# Editing a minibinder against a DUF211 protein

The target was a DUF211 domain-containing protein from Ignicoccus.

Target sequence: MGKIKRLLLDTLKPLKGLSIIDIAKEIVDMEGLGRVTIKVDEMDVETVTLSIIVEGDDIDFEKLKAALEERGVVIHSIDEVTAEKE

Starting binder sequence: SLRILPMSADGDRTLDFLLDISGMSDEERDDFFDNRDDFAVLAFEFLGGDADNLEIDWEPDPDDPDVLYLTLEGEIENWELVRRIIAARAAQ

Modelled complex:
């Protein structure tokens, strides 16, 4: 079965809450992840739009989605997926 | 919407923002102006800043009444990371 190695996520977060630095540090510590890159696409008075690149050996998307949501980050779309044969 | 300007040169601990309020109603503008320092603190903290001793400066654009400049000066745990975040946005 193929393994997910990389995801590009289009996300939205309230401005209030964890910093972008804290989010990156906390998410990258999850099992199966090796790198998290966060780009600020837009900042408004109450919200920020973030492009998040997640790289790992076998990314568990449902766990990742839940961890992001716990931190106020809502996934709007998956814009890129990279998979490799096991 | 808020546009983040590139940070100025070496050694500065300053963030510069351009704010376009043209889409705000009179009521929204009144509320924003009453609470704008709260917004500045939230933006600084989102970028990893420590709001203790944060200096906040607002300047109107002399030629455009719908444009404001926000300058924030303070402590950020990792300025190198913030510089990369700002540089990535400016490249768009």
């Amino acid at each position: 079965m193929g393994k997910i190695k990389r995801l590009l996520l289009d996300t939205l977060k309230p401005l209030k809450g964890l910093s972008i630095i804290d989010i990156a540090k906390e998410i990258v510590d999850m099992e199966g992840l090796g790198r998290v890159t966060i780009k600020v696409d837009e900042m408004d008075v109450e919200t920020v739009t973030l492009s998040i690149i997640v790289e790992g050996d076998d990314i568990d998307f449902e766990k990742l989605k839940a961890a992001l949501e716990e931190r106020g980050v809502v996934i709007h779309s998956i814009d890129e997926v990279t998979a490799e044969k096991e | 919407s808020l546009r983040i300007l590139p940070m100025s040169a070496d050694g500065d601990r300053t963030l510069d923002f351009l704010l376009d309020i043209s889409g705000m109603s009179d009521e929204e503008r009144d509320d924003f102006f009453d609470n704008r320092d709260d917004f500045a603190v939230l933006a600084f903290e989102f970028l990893g800043g420590d709001a203790d001793n944060l200096e906040i400066d607002w300047e109107p654009d002399p030629d455009d009444p719908d444009v404001l400049y926000l300058t924030l000066e303070g402590e950020i745990e990792n300025w190198e990371l913030v510089r990369r975040i700002i540089a990535a946005r400016a490249a768009q």

All structures and binding effects described here were computed, not measured.

## Trial 1: L2M and L42D

Binder L2 lay against target M43 and shared a backbone hydrogen bond with it, while L42, in the binder's first helix, touched target L15 and K16. Together, L2M and L42D were expected to enhance affinity, and the variant became the baseline.

M2 shifted to target D44 and V45, hydrogen bonding to D44. D42 kept both neighbors, and its negative charge may have suited the lysine, though either edit could have supplied the gain.

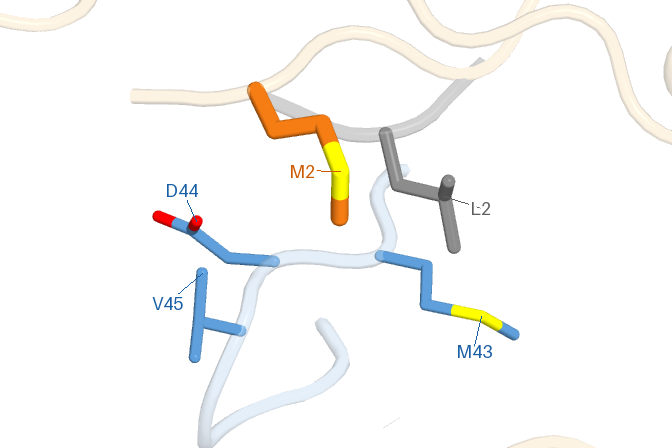
L2M beside target M43, D44 and V45, with the old side chain gray, the new one orange and target residues blue, as in all close-ups. The close-ups each come from a single predicted structure, whose polar contacts are dashed; the text goes by what most predictions agree on, which may be fewer bonds.

## Trial 2: L81A

L81A shortened a residue in the binder's second helix that rested on target I21. The calculation favored the edit, and it was carried forward.

A81 still reached I21, and binder I85 picked up contact with target V40. The smaller side chain perhaps let the helix settle more comfortably.

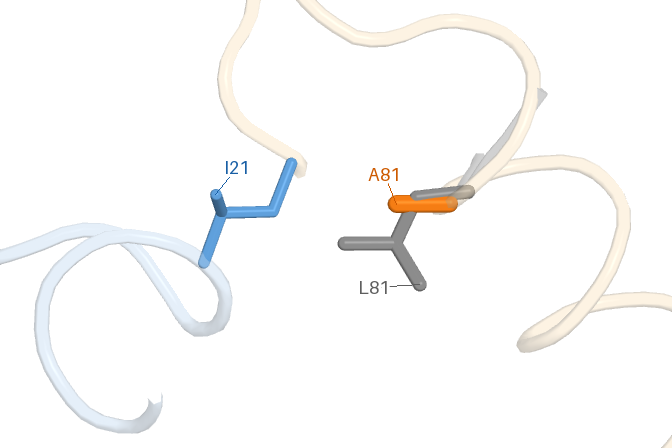
L81A next to target I21.

## Trial 3: S1R, P6D and F46S

Binder S1 grazed target D44, and P6 had no steady partner. F46, in the first helix, nestled among target L15, I20, V40, M43, V48 and L50. The combination of S1R, P6D and F46S was predicted to be strongly deleterious and was dropped.

R1 and D6 made little or no contact. S46 kept a backbone hydrogen bond to target I20 but lost all the hydrophobic packing, and binder R89 lost its bond to target D41. An emptied pocket was the likeliest cause, although F46S was not tested alone.

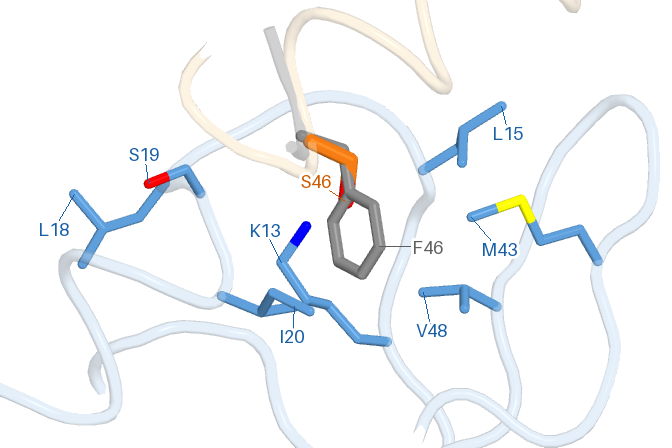
F46S among target residues including L15, I20, M43 and V48.

## Trial 4: A43L

A43L enlarged a first-helix residue that only brushed target L15 and M43. It was predicted to be neutral, so the baseline stood.

L43 pressed against L15, and binder I4 and P6 engaged target M43. However, binder M2, F46 and Q92 gave up contacts with target D44, M43 and K39, respectively. Gains and losses apparently canceled.

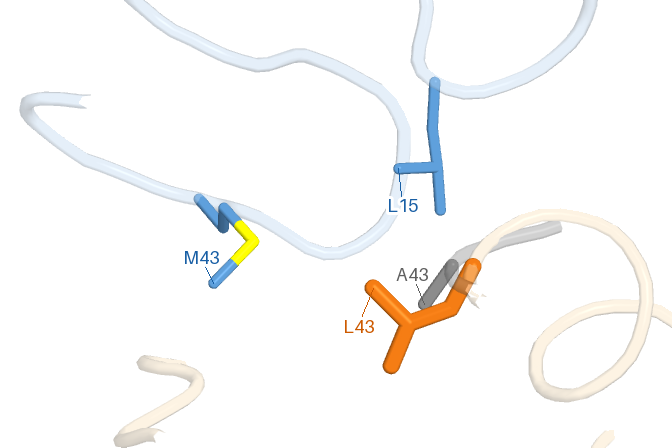
A43L near target L15 and M43.

## Trial 5: E45L and F46S

E45L replaced a binder glutamate that skimmed target S19, and F46S removed the ring from the hydrophobic pocket. The pair was expected to reduce affinity sharply and was discarded.

No reliable binding arrangement emerged. Sharing F46S with trial 3 strengthened the suspicion that a small polar residue could not replace the ring.

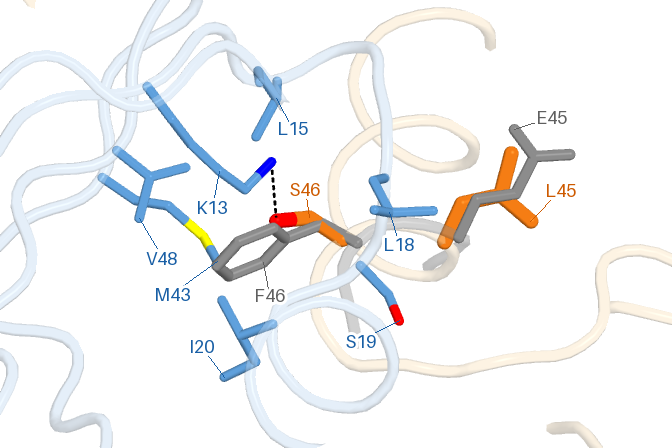
F46S and E45L, with target residues including L15, S19, I20 and M43.

## Trial 6: D42L and L47A

Binder D42 touched target L15 and K16, while L47 lay at the fringe of target I20 and I21. The calculation heavily disfavored D42L with L47A, and neither was kept.

The binder could not be placed with confidence. Since the starting design had accommodated L42, suspicion fell more on L47A, which may have removed support within the binder's fold.

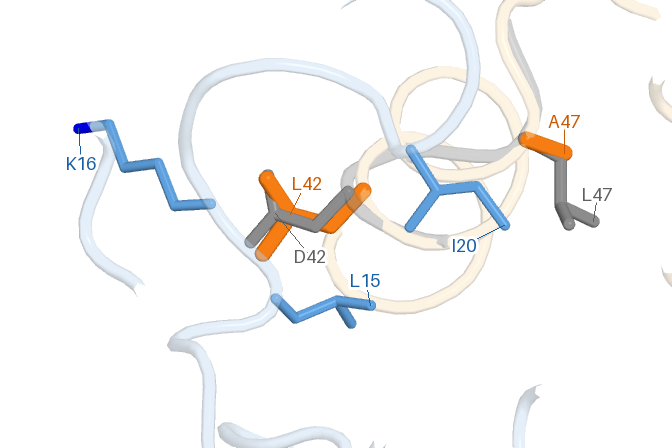
D42L and L47A alongside target L15, K16 and I20.

## Trial 7: M2I, N78Y and A81F

Binder M2 lay on target D44 and V45, N78 lightly touched target I21, and A81 sat against that same isoleucine. Introducing M2I, N78Y and A81F was expected to hurt, leaving the baseline in place.

I2 retained only V45. Both new rings met I21, and Y78 hydrogen bonded to target K25. Crowding around I21 would fit the earlier preference for alanine at position 81, but no edit was isolated.

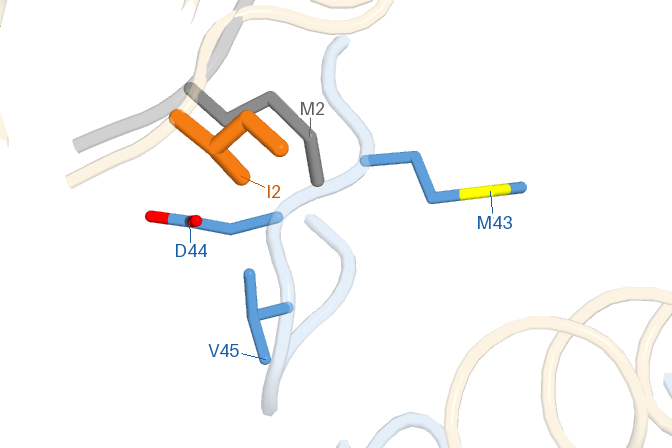
M2I beside target M43, D44 and V45.

## Trial 8: M2R and G48H

M2R put a charge on the binder residue that lay against target D44 and V45. G48H added a side chain to a loop glycine that just reached target S19 and I21. This variant was predicted to be deleterious and was set aside.

H48 leaned on both residues and hydrogen bonded to target D22, but R2 found no lasting partner. Lost nonpolar packing at position 2, or strain from replacing a flexible glycine, could have outweighed those additions.

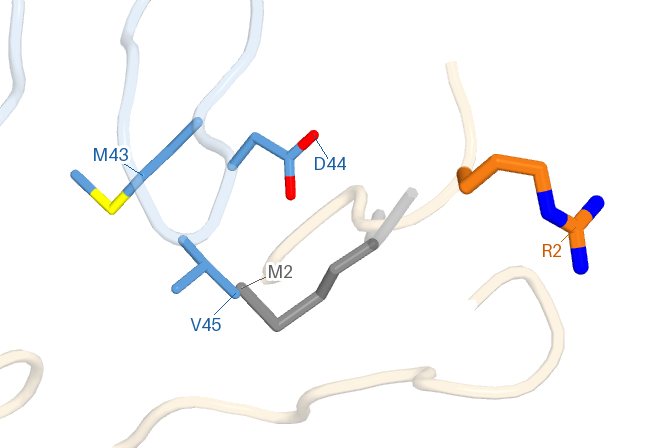
M2R near target M43, D44 and V45.

## Trial 9: D10N, A43L and W79P

Binder D10, in the first strand, and W79, in the second helix, had no steady target contacts, while A43 grazed target L15 and M43. D10N, A43L and W79P were jointly predicted to be beneficial, giving a new baseline.

The contacts changed much as in trial 4: L43 met L15, and binder I4 formed a backbone hydrogen bond with M43. N10 and P79 stayed off the target. Because A43L alone had been neutral, the other edits probably contributed indirectly, in a way the contacts did not explain.

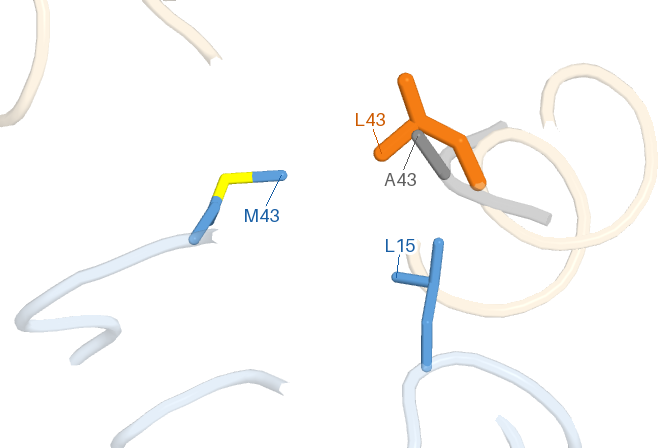
A43L with target L15 and M43.

## Trial 10: I21M and D30E

I21M and D30E altered a loop residue and a first-helix residue of the binder, neither in regular contact with the target. Affinity was expected to stay about the same, and the edits were not adopted.

The replacements also stayed clear of the target, as might be expected of conservative changes outside the interface.

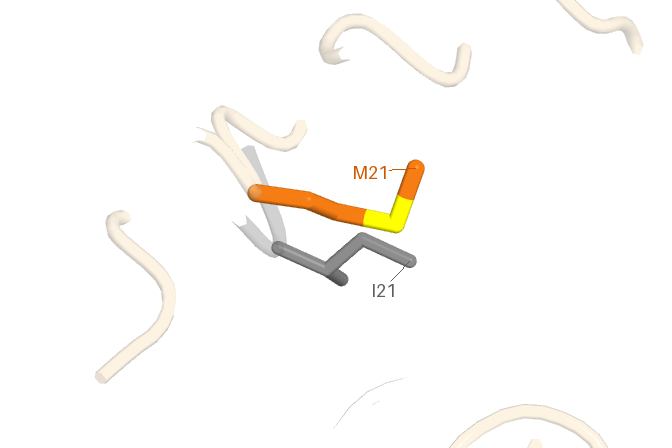
Binder edit I21M, with no target residue close enough to draw.

## Trial 11: M2I and F39L

By this stage binder M2 only skimmed target M43, while F39, in the first helix, touched target L15 and V45. M2I with F39L was expected to help, and both entered the baseline.

I2 lay against V45 and formed a backbone hydrogen bond with it, while L39 kept V45 but released L15. Binder R3 gained a salt bridge to target E42, I4 reached V45, and F46 recovered target M43, though a few contacts elsewhere lapsed. The binder's N-terminal segment seemed to fit more closely along target residues 42–45.

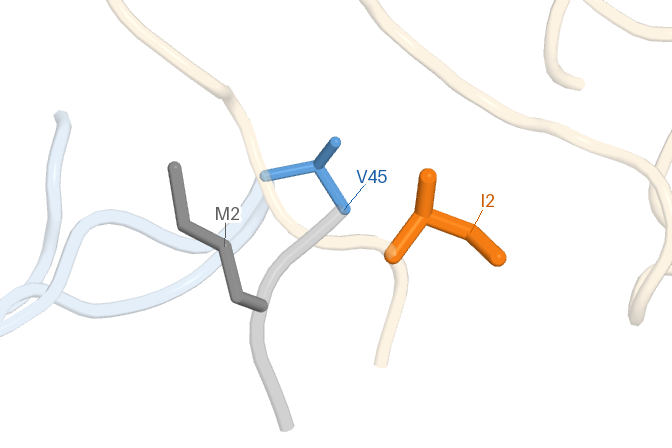
M2I at target V45, with the old binder laid onto the new pose.

## Trial 12: L39F

L39F returned phenylalanine to a binder position where leucine touched target V45. The reversal was disfavored by the calculation, so L39 stayed.

The ring regained target L15, and binder D42 formed a salt bridge with target K16. Yet binder I2 lost its backbone bond to V45, and R3 lost its salt bridges to target E42 and D44. This single edit suggested that the smaller leucine left room for the N-terminal segment to engage.

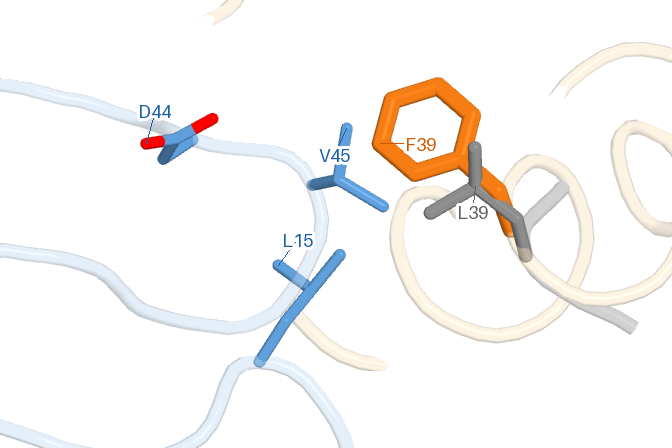
L39F near target L15, D44 and V45.

## Trial 13: L47K and G48I

Binder L47 brushed target I21, and G48 made glancing contact with target S19 and I21. L47K and G48I together were expected to hurt severely and were rejected.

The model found no dependable pose. As in trials 6 and 8, a variant altering one of these residues had fared poorly, hinting that they shaped the turn after the first helix.

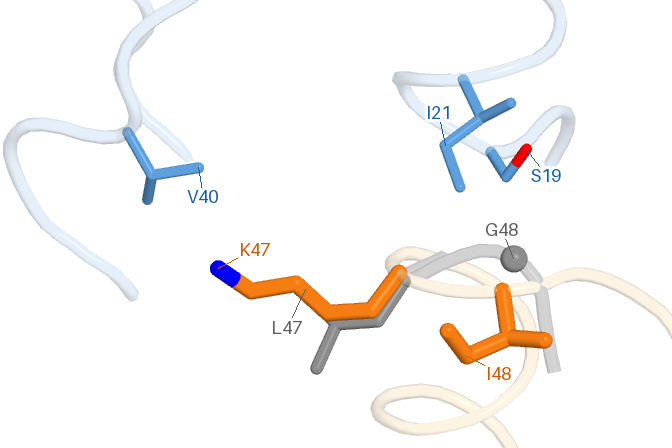
L47K and G48I, with target S19, I21 and V40.

## Trial 14: F46Y and E77K

F46Y added a hydroxyl to the binder's pocket-filling ring. E77K reversed the charge of a binder loop residue that formed a salt bridge with target K25 but also lay near the like-charged D22. A large reduction in affinity was predicted, and the baseline was retained.

K77 paired with D22 instead. Y46 lost target V40 and L50, and several N-terminal contacts disappeared. The hydroxyl may have been unwelcome in so nonpolar a pocket, although the charge reversal could also have contributed.

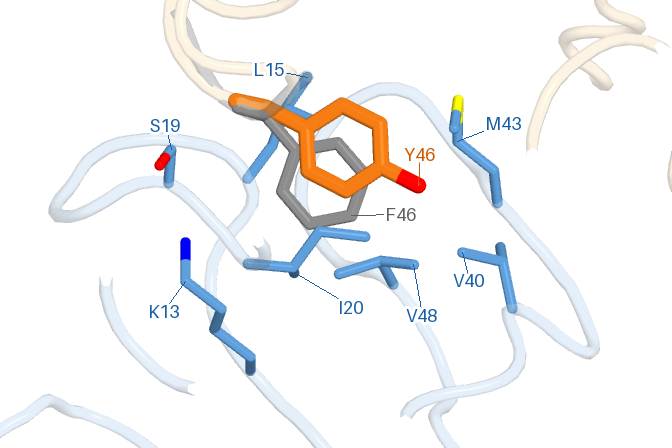
F46Y among target residues including L15, I20, V40 and M43.

## Trial 15: I85F

I85F placed a ring on the binder's second helix, where isoleucine rested on target V40. On its own, this edit was predicted to be highly deleterious, so I85 remained.

F85 reached both V40 and target M43, but binder P6 lost M43 and R3 lost its salt bridge to target D44. The ring probably disturbed neighbors that already fitted well.

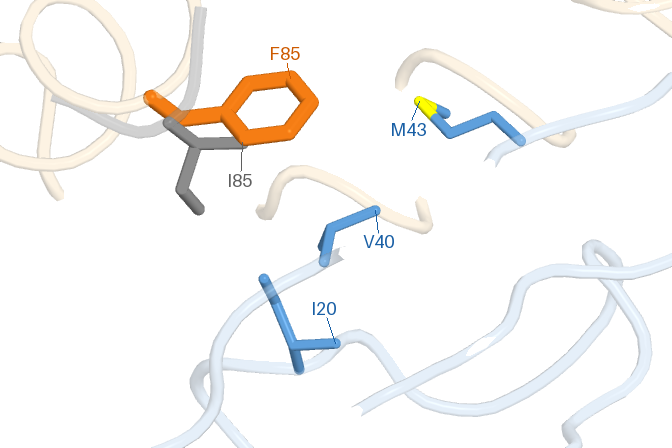
I85F beside target I20, V40 and M43.

## Trial 16: L19N and E45Y

Binder L19, in the second strand, scarcely touched target V45, and E45 was similarly peripheral to target S19. L19N plus E45Y was strongly disfavored by the calculation and went no further.

N19 had no steady contact, Y45 still only grazed S19, and binder R3 lost its bridge to target D44. These modest changes did not explain so large a drop. Losing a leucine may have weakened the binder's core.

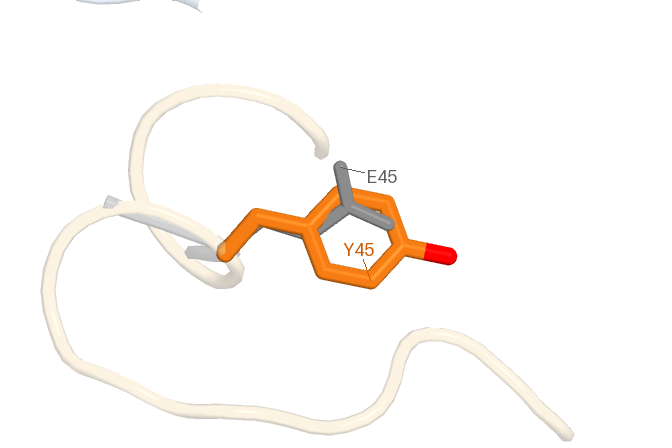
Binder edit E45Y, with no target residue near enough to show.

## Trial 17: R3M, L19R and E45S

Binder R3 formed salt bridges with target E42 and D44, whereas L19 and E45 barely reached target V45 and S19. The set of R3M, L19R and E45S was expected to reduce affinity greatly and was not kept.

No trustworthy pose resulted. Methionine could not supply the salt bridges, and arginine may have fitted poorly at position 19, but the effects could not be separated.

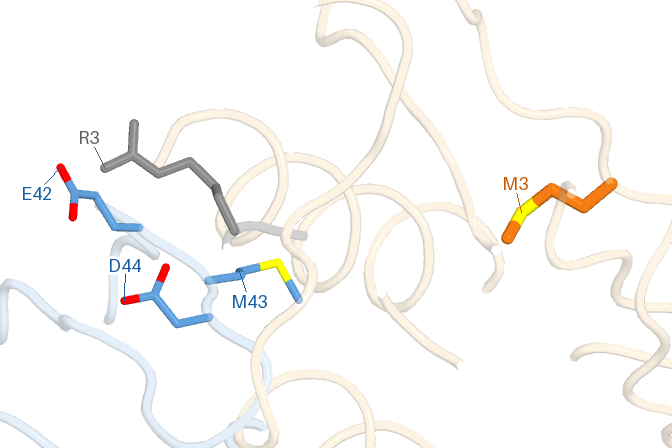
R3M near target E42, M43 and D44, with the variant laid onto the earlier design's pose.

## Trial 18: L43F, E45S and F46S

Binder L43 rested on target L15, E45 skirted target S19, and F46 filled the pocket. Combining L43F, E45S and F46S was predicted to be severely deleterious, so the baseline held.

The binder's placement was again uncertain. Every variant containing F46S had fared badly, and a ring at position 43 evidently did not compensate.

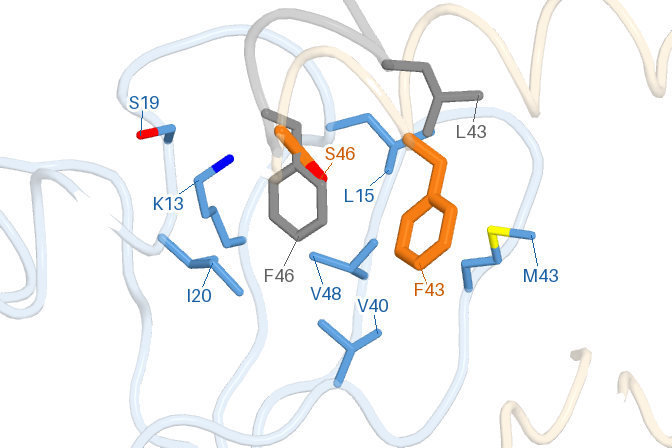
F46S and L43F, with target residues including L15, I20, V40 and M43.

## The resulting design

The best design came from trial 11. It differed from the start by L2I, D10N, F39L, L42D, A43L, W79P and L81A, and was expected to bind much more strongly, with a confidently modelled interface.

Final binder sequence: SIRILPMSANGDRTLDFLLDISGMSDEERDDFFDNRDDLAVDLFEFLGGDADNLEIDWEPDPDDPDVLYLTLEGEIENPEAVRRIIAARAAQ

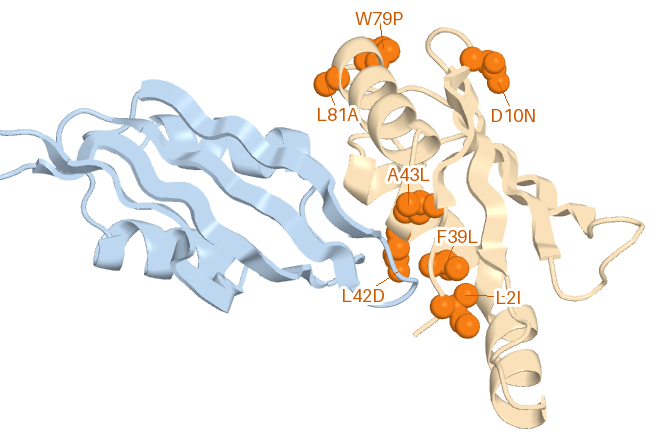
The final complex, with the target pale blue, the binder pale orange and side chains that differ from the start as orange spheres.

## What the predictions favored

The predictions favored phenylalanine at binder position 46, filling the hydrophobic pocket of target L15, I20, V40, M43, V48 and L50, with a backbone hydrogen bond to I20. Variants with serine or tyrosine there all fared far worse, though each carried other edits.

A second anchor ran along target residues 42–45. Nonpolar binder I2 and I4 supplied packing and backbone hydrogen bonds to target V45 and M43, while positively charged R3 paired with target E42 and D44.

Around these anchors, modest side chains were preferred: leucine over phenylalanine at binder position 39, alanine over leucine at 81, and isoleucine over phenylalanine at 85. The best design also placed D42 and L43 by target L15, paired E77 with target K25, and hydrogen bonded R89 to the backbone of target D41, although the benefit of each was not established.

The calculations argued against adding bulk merely to gain contacts, especially where it disturbed the binder's N-terminal segment. They also suggested leaving binder L19, E45, L47 and G48 alone: these hardly touched the target, yet every combination that changed one was predicted to weaken binding.